The target is orotate phosphoribosyltransferase from the bacterial candidate phyla.

Target sequence: MSEVSPQTIEKVAAAMFDSGLLKFGEFTLKSGLVSPFYIDLRQAQSFPDTFAAIINAYGEMLADADESVFLAGVPEAATPLAAALGYKLHRKLLQPRKVVKDHGTKSSVEGAFEEGDKVVLVDDLITKGDSKLEAIAQVEDAGLVIEKFIVLVDREQGGLDMIREKGYVIEAAFGITKLIESLYAQSKITKQQHDTVLDFIKNN

Starting minibinder sequence: SPSSINLAEAKDLTPEEREMLDKLKEIVIDFAYDADDEDLVEDLEDLLEEIAEYPDDPVMQILREDSEEMLAEVKEVQSR

A model of the two together, with the target as the first chain:
């Protein structure tokens, strides 16, 4: 299943808004440049109700996943997410790490696995996809096979298509357009805010 | 409305003014999509250093003020 239910989108959207992970407001600079919104998911785990709503969305995406397949979070932001999912869903975990080795950033995957073992990678968002290729390379270098990549939010900047064109399966719980539509439908944002943000997304 | 400063639509910017405006525009867009992007602070600090080479240019003064405001916002968001 590639997209979660409308009810799940509604709950996640409201929770993210209410916990302040989405900021809406005109941020107009003197030059005329405008940022009508921004999104910062780093603090989601500090809001238990928000974190639970997010976990439930991933649970929906993982409902059909084989229990023999590992979960792994893209380090370091998704490590707590993957741990909570593994605990709640009784799924086995691997821990990719950002580990600096001698001459730069090097990554390793911690856990009890063998070459050829399958993994589902989890992360919070995707924009253009370049950072996901780095995470994919880290996991494949360890000898693992990526069954799929799941993210919470597609920011609709081509990242899903870019990853798919490389031959990987990637799914998002929902896109940013549906997030904004849900917030408007729930009266969390005004019609003007809704229209301004969607126009910004369309043109940038 | 009646009047506003809108450098993004101005047609008589110098090449240097256009370059600084375009860099700031890209950072604003990047912030909107990824407020915790680890490059934002450095990019804004680099932009401010480039702008500082034009201390008497009124357009660069506007861009400096905007870049400082944006840098403060990015730092506030990322400090949590």
């Amino acid at each position: 299943m590639s997209e979660v239910s409308p009810q799940t989108i509604e709950k996640v959207a409201a929770a993210m808004f209410d916990s302040g992970l989405l900021k809406f407001g005109e941020f107009t600079l003197k030059s005329g440049l405008v940022s009508p919104f921004y999104i910062d998911l780093r603090q989601a785990q500090s809001f238990p109700d928000t974190f639970a709503a997010i976990i439930n969305a991933y649970g929906e995406m993982l409902a059909d996943a084989d229990e023999s397949v590992f979960l792994a979070g893209v380090p370091e932001a998704a490590t707590p997410l993957a741990a909570a999912l593994g605990y709640k869903l009784h799924r086995k975990l691997l821990q990719p790490r950002k580990v600096v080795k001698d001459h730069g950033t090097k990554s390793s995957v911690e856990g009890a696995f063998e070459e050829g073992d399958k993994v589902v990678l989890v992360d919070d968002l995707i924009t253009k996809g370049d950072s996901k290729l780095e995470a994919i390379a880290q996991v494949e270098d360890a000898g693992l096979v990526i069954e799929k990549f799941i993210v919470l939010v597609d920011r609709e900047q081509g990242g899903l298509d870019m990853i798919r064109e490389k031959g990987y399966v990637i799914e998002a719980a929902f896109g940013i357009t549906k997030l904004i539509e849900s917030l408007y439908a729930q009266s969390k944002i005004t019609k003007q805010q809704h229209d301004t943000v969607l126009d910004f997304i369309k043109n940038n | 409305s009646p009047s506003s400063i809108n450098l993004a639509e101005a047609k008589d910017l110098t090449p240097e003014e256009r370059e600084m405006l375009d860099k700031l525009k890209e950072i604003v867009i990047d912030f909107a999509y990824d407020a915790d992007d680890e490059d934002l602070v450095e990019d804004l600090e680099d932009l401010l250093e480039e702008i500082a080479e034009y201390p008497d240019d009124p357009v660069m003064q506007i861009l400096r003020e905007d870049s400082e405001e944006m840098l403060a916002e990015v730092k506030e968001v990322q400090s949590r």

Nothing here is measured in a lab: every structure and every outcome is a computed prediction.

Were the binder to take on Glu73Thr, the predicted result would be about the same binding. Glu73, in the binder's third helix, rests against target Phe27, while the shorter threonine makes no lasting contact. The glutamate's contribution therefore seems dispensable, though small contact shifts elsewhere may offset its loss. The starting sequence remains the working design.

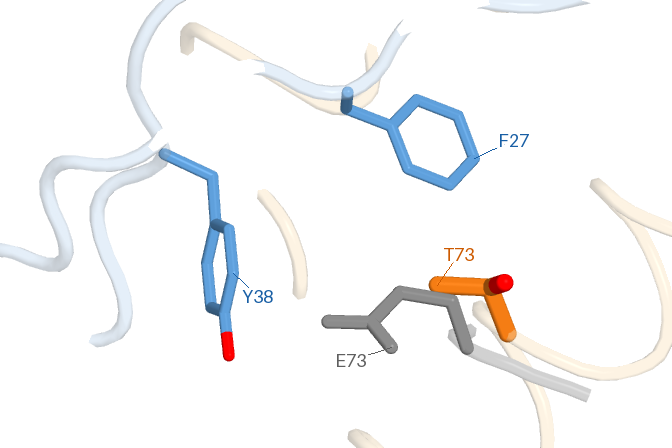
Glu73Thr beside target Phe27 and Tyr38, with the old side chain gray, the new one orange and target residues blue. Only one of the repeated predictions is pictured each time, with dashes for its possible hydrogen bonds; the discussion ignores those that don't recur across predictions.

According to the prediction, Tyr33Glu/Ile62Val makes the binder worse at holding the target. Tyr33, in the binder's first helix, lies against target Arg155, Gln157 and Phe200, and Ile62, in the third, against target Lys30 and Ser31. The mutant cannot be placed reliably, so its contacts are unknown. Both mutations remove nonpolar surface, and either could be responsible.

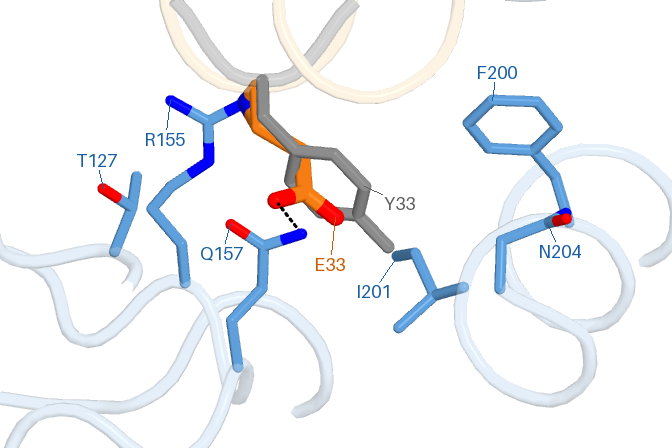
Tyr33Glu near target Arg155, Gln157 and Phe200.

Carrying Leu7Ser/Asp66Val/Arg80Ser, the binder is expected to attach much less firmly. Its third-helix Asp66 hydrogen-bonds to target Ser31 and to the backbone of target Lys30 and Ser31, which a valine side chain cannot do. Of the binder's two loop residues, Leu7 leans on that same serine and Arg80 makes a backbone hydrogen bond with target Gln43. No dependable arrangement emerges, and the three effects cannot be separated.

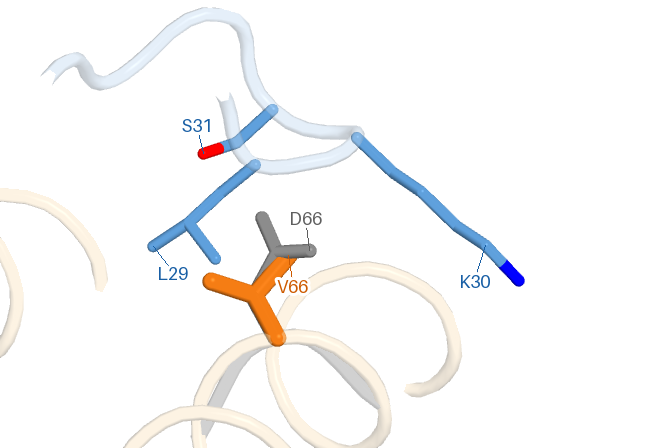
Asp66Val, laid onto the working design's pose, with target Leu29, Lys30 and Ser31.

With Val28Ser/Asp66Gln/Glu73Arg, the modelled result is a large loss of binding. The binder's first-helix Val28, which touches target Ser35, becomes polar, and its position 73 reverses charge beside target Phe27. Glutamine at 66 can still hydrogen-bond, but it is longer than aspartate and uncharged. The mutant's position is too uncertain to show which change matters.

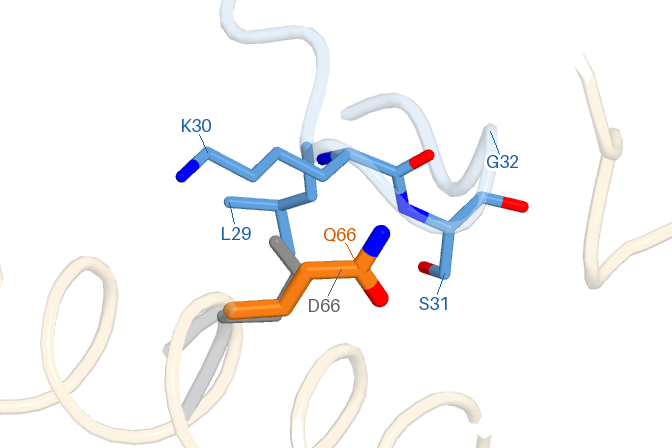
Asp66Gln, laid onto the working design's pose, with target Leu29, Lys30, Ser31 and Gly32.

The prediction is that Leu7Met/Tyr33Glu/Val77Leu leaves the binder worse at holding the target. Its Leu7, against target Ser31, and third-helix Val77, against target Tyr38, both stay hydrophobic, making the loss of the ring at 33 the most drastic change. No trustworthy contacts are available, but two weakened mutants now share Tyr33Glu. This suggests, without proving, that a negative charge is a poor substitute for the ring, even near target Arg155.

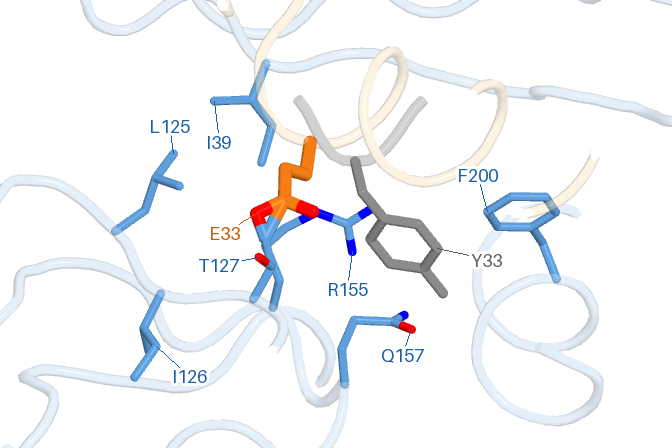
Tyr33Glu with target Ile39, Leu125, Ile126, Arg155, Gln157 and Phe200.

Carrying Ile5Phe/Asp66Glu, the binder is predicted to attach far less firmly. Its loop residue Ile5 only grazes target Lys30, Ser31 and Gly32, and the mutant has no well-defined placement. Glutamate keeps the charge of binder Asp66 but adds a carbon, which may misalign the hydrogen bonds to the target backbone. Three replacements of Asp66 have now accompanied large losses, although each came with other mutations.

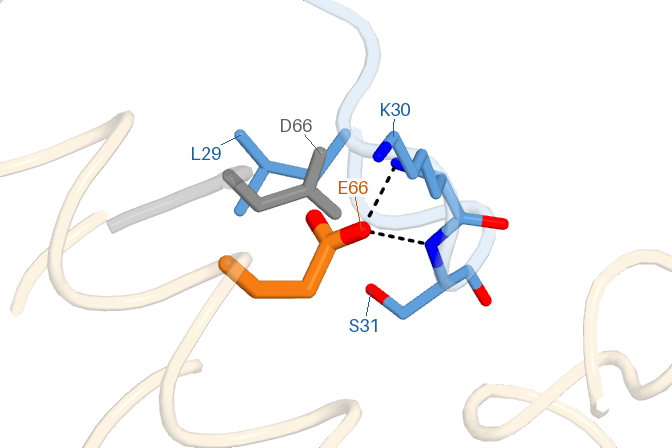
Asp66Glu next to target Leu29, Lys30 and Ser31.

Were the binder to take on Ala32Lys, the computed result would be a large loss of binding. Ala32, in its first helix, fits against target Phe37 and Phe200. The mutant's contacts cannot be established, but this mutation stands alone. A long, charged side chain probably has no room where a methyl group meets two aromatic rings.

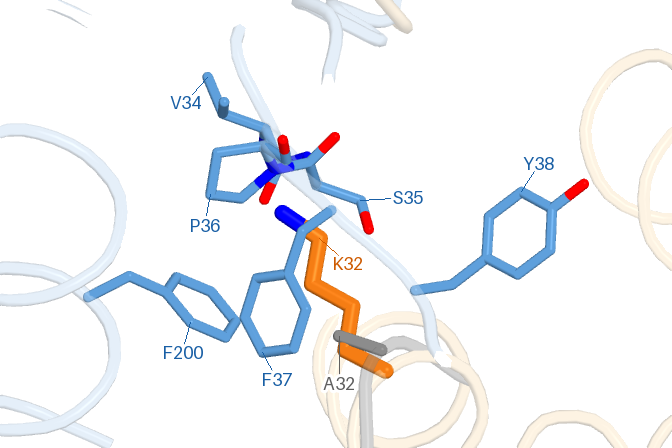
Ala32Lys, laid onto the working design's pose, with target Ser35, Pro36, Phe37 and Phe200.

According to the prediction, Tyr33Phe makes the binder better at holding the target. The tyrosine lies against target Arg155, Gln157 and Phe200, with a hydrogen bond to Arg155 that involves backbone. Phenylalanine still touches Arg155 but now settles against target Phe37, Ile126 and Ile176. Removing the hydroxyl apparently lets the ring occupy a more hydrophobic site, which would also suit glutamate poorly. Nearby, binder Asp30 gains salt bridges to target Lys128 and Arg155, and binder Val28 reaches target Phe200. This mutant becomes the working design.

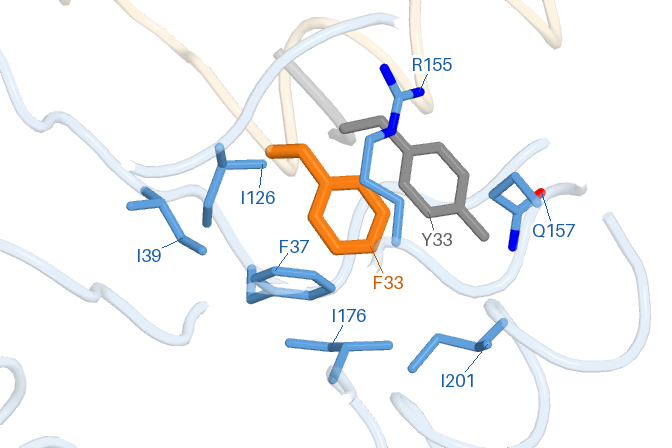
Tyr33Phe among target Phe37, Ile126, Arg155, Gln157 and Ile176.

Carrying Lys23Glu, the binder is expected to attach with roughly equal firmness. Neither side chain at this first-helix position keeps a contact with the target, which probably explains why reversing the charge matters so little. The mutation is not kept.

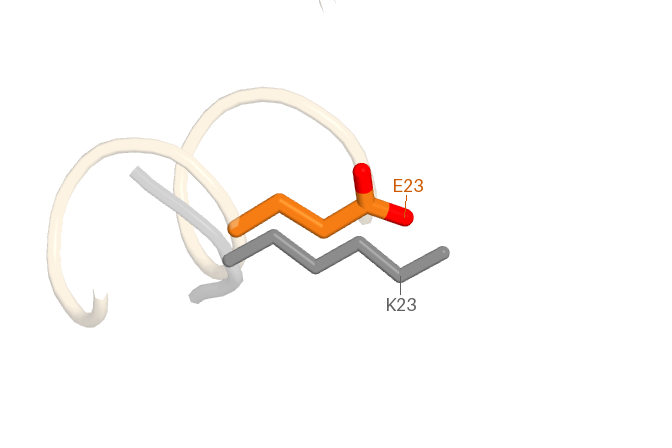
Lys23Glu, with no target residue near enough to draw.

With Val28Ile/Glu69Gln, the predicted result is an improvement in binding. The binder's Val28 touches target Ser35 and Phe200, and isoleucine, one carbon larger, keeps both and also reaches target Leu33. Binder Phe33 picks up target Ile201, while binder Ile5 loses a backbone hydrogen bond to target Gly32. In the third helix, Gln69 lies on target Phe27 and Leu29 just as glutamate does. Fuller hydrophobic packing at 28 is the likelier cause, though it is not tested alone. Both mutations enter the working design.

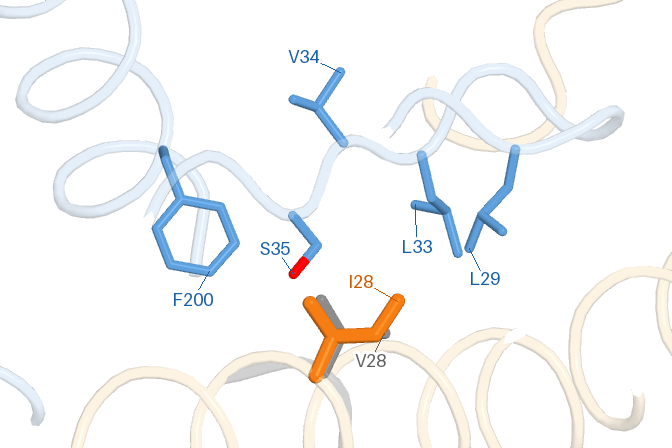
Val28Ile with target Leu33, Ser35 and Phe200.

The prediction is that Ala32Leu makes the binder far worse at holding the target. Leucine retains the alanine's contacts with target Phe37 and Phe200 and its backbone hydrogen bond to target Ile39. It also touches target Ser35 and Pro36, while binder Ile28 loses Ser35. The extra contacts probably reflect crowding: since lysine also fares badly here, size seems to be the problem regardless of charge. Ala32 stays.

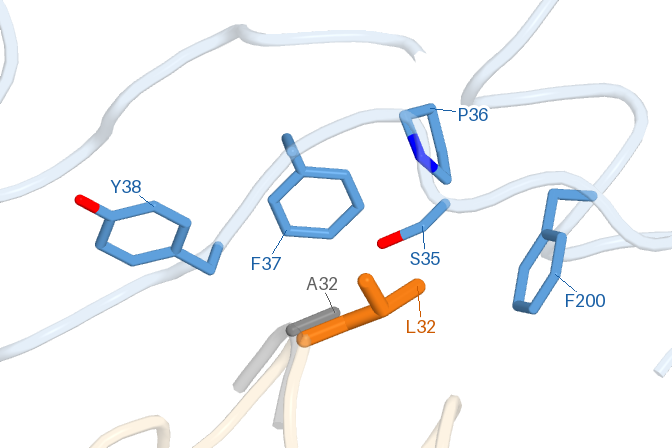
Ala32Leu against target Ser35, Pro36, Phe37 and Phe200.

Carrying Arg80Leu, the binder is modelled as attaching about as firmly as before. In the working design, the terminal Arg80 hydrogen-bonds to target Tyr38 but sits near the like charge of target Lys23. Leucine has no persistent contact. The lost bond and the relieved repulsion may cancel, or both may be minor. The working design keeps arginine.

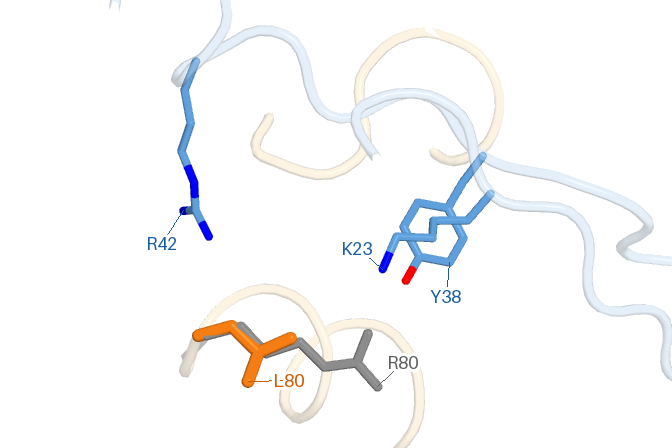
Arg80Leu near target Lys23, Tyr38 and Arg42.

Were the binder to take on Lys25Met/Ala35Val/Arg80Lys, the expected result would be a large loss of binding. In its first helix, Met25 touches target Leu33 as the lysine does, while Lys80 gives up the bond to target Tyr38 and only brushes target Arg42. In the loop after that helix, Val35 still meets target Tyr38 and Asp40 but lacks the alanine's backbone hydrogen bond to target Ile39. Binder Phe33 also loses target Ile126 and Ile201. Because position 80 tolerates leucine, the branched valine is the main suspect, perhaps prying the backbones apart. None of the three is kept.

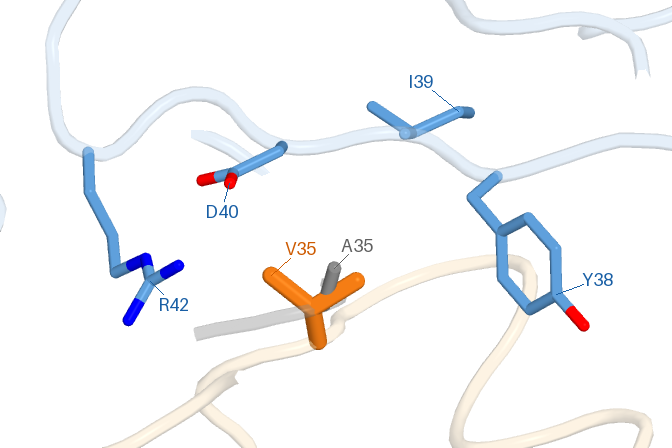
Ala35Val beside target Tyr38, Ile39, Asp40 and Arg42.

According to the prediction, Asp22Glu/Gln69Glu/Glu73Phe makes the binder better at holding the target. Its first-helix position 22 has no stable contact either way, and position 69 returns to glutamate, still on target Phe27 and Leu29. Phe73 keeps the old contact with target Phe27 and adds target Tyr38, although binder Met70 loses target Leu29. A ring spanning two aromatic residues plausibly offers packing that neither glutamate nor threonine supplies, but the credit cannot be assigned for certain. All three mutations pass into the working design.

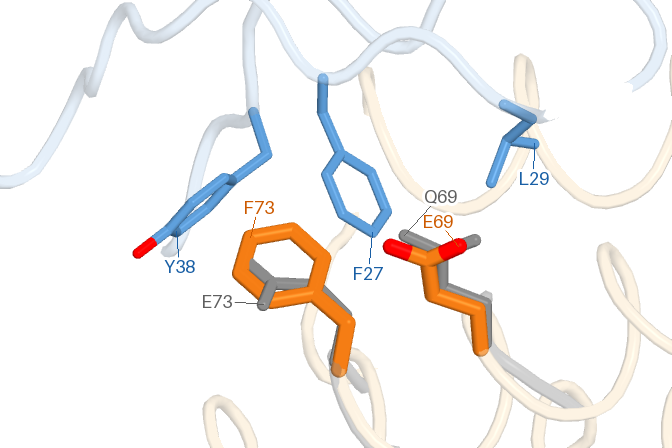
Gln69Glu/Glu73Phe with target Phe27, Leu29 and Tyr38.

Carrying Lys25Glu/Ile28Met/Phe31Leu, the binder is predicted to attach much less firmly. All three lie in its first helix. Glu25 still touches target Leu33, and Met28 keeps the isoleucine's partners while adding target Val34. Phe31, however, lies against target Tyr38, whereas leucine scarcely reaches Tyr38 or Ile39. The binder's Asp66 and Glu69 also lose their packing against target Ser31 and Phe27, respectively. Losing the ring at 31 may loosen the wider interface, though the other two mutations could contribute. The working design is unchanged.

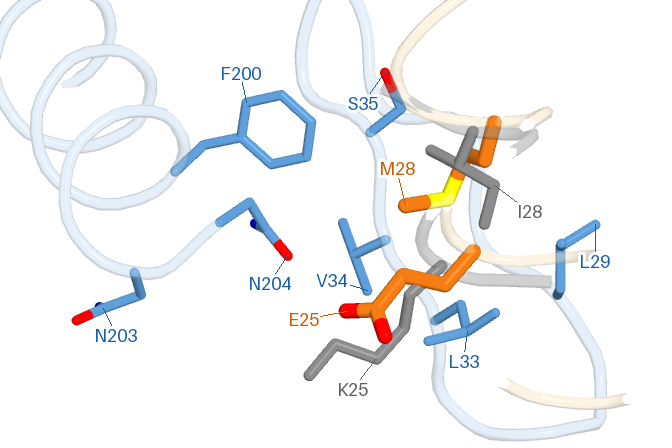
Lys25Glu/Ile28Met with target Leu33, Val34, Ser35 and Phe200.

The best design overall carries Asp22Glu/Val28Ile/Tyr33Phe/Glu73Phe relative to the start. It has a confidently modelled interface and is predicted to bind far better.

Its sequence is: SPSSINLAEAKDLTPEEREMLEKLKEIIIDFAFDADDEDLVEDLEDLLEEIAEYPDDPVMQILREDSEEMLAFVKEVQSR

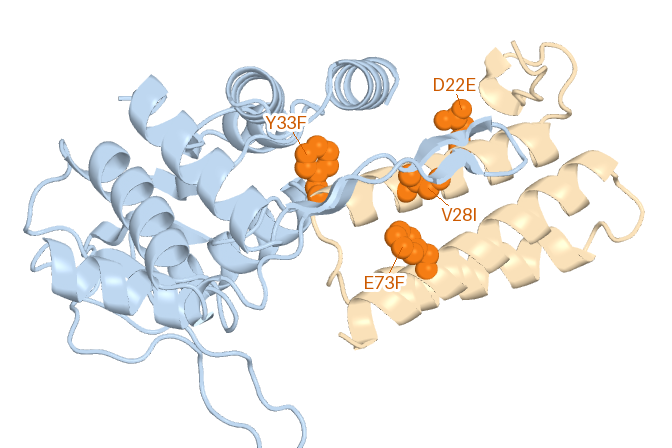
The whole final complex, with the target pale blue, the binder pale orange and the side chains that differ from the start as orange spheres.

Against this target, the predictions favor hydrophobic side chains of well-matched size on the binder's first and third helices. The clearest evidence is for phenylalanine at 33, against target Phe37, Ile126 and Ile176, and for alanine at 32, against target Phe37 and Phe200. Mutants with several changes also point to isoleucine at 28, reaching target Leu33 and Phe200, and to phenylalanines at 31 and 73, both against target Tyr38.

Around this packing, the predictions favor keeping binder Asp66 for its hydrogen bonds to target Lys30 and Ser31, and binder Ala35 for its backbone bond to target Ile39. The best design also has salt bridges from binder Asp30 to target Lys128 and Arg155. Binder positions 23 and 80 appear tolerant. The changes to avoid are added bulk at 32 and, with less certainty, branching at 35, glutamate at 33, loss of the ring at 31 and any replacement of Asp66.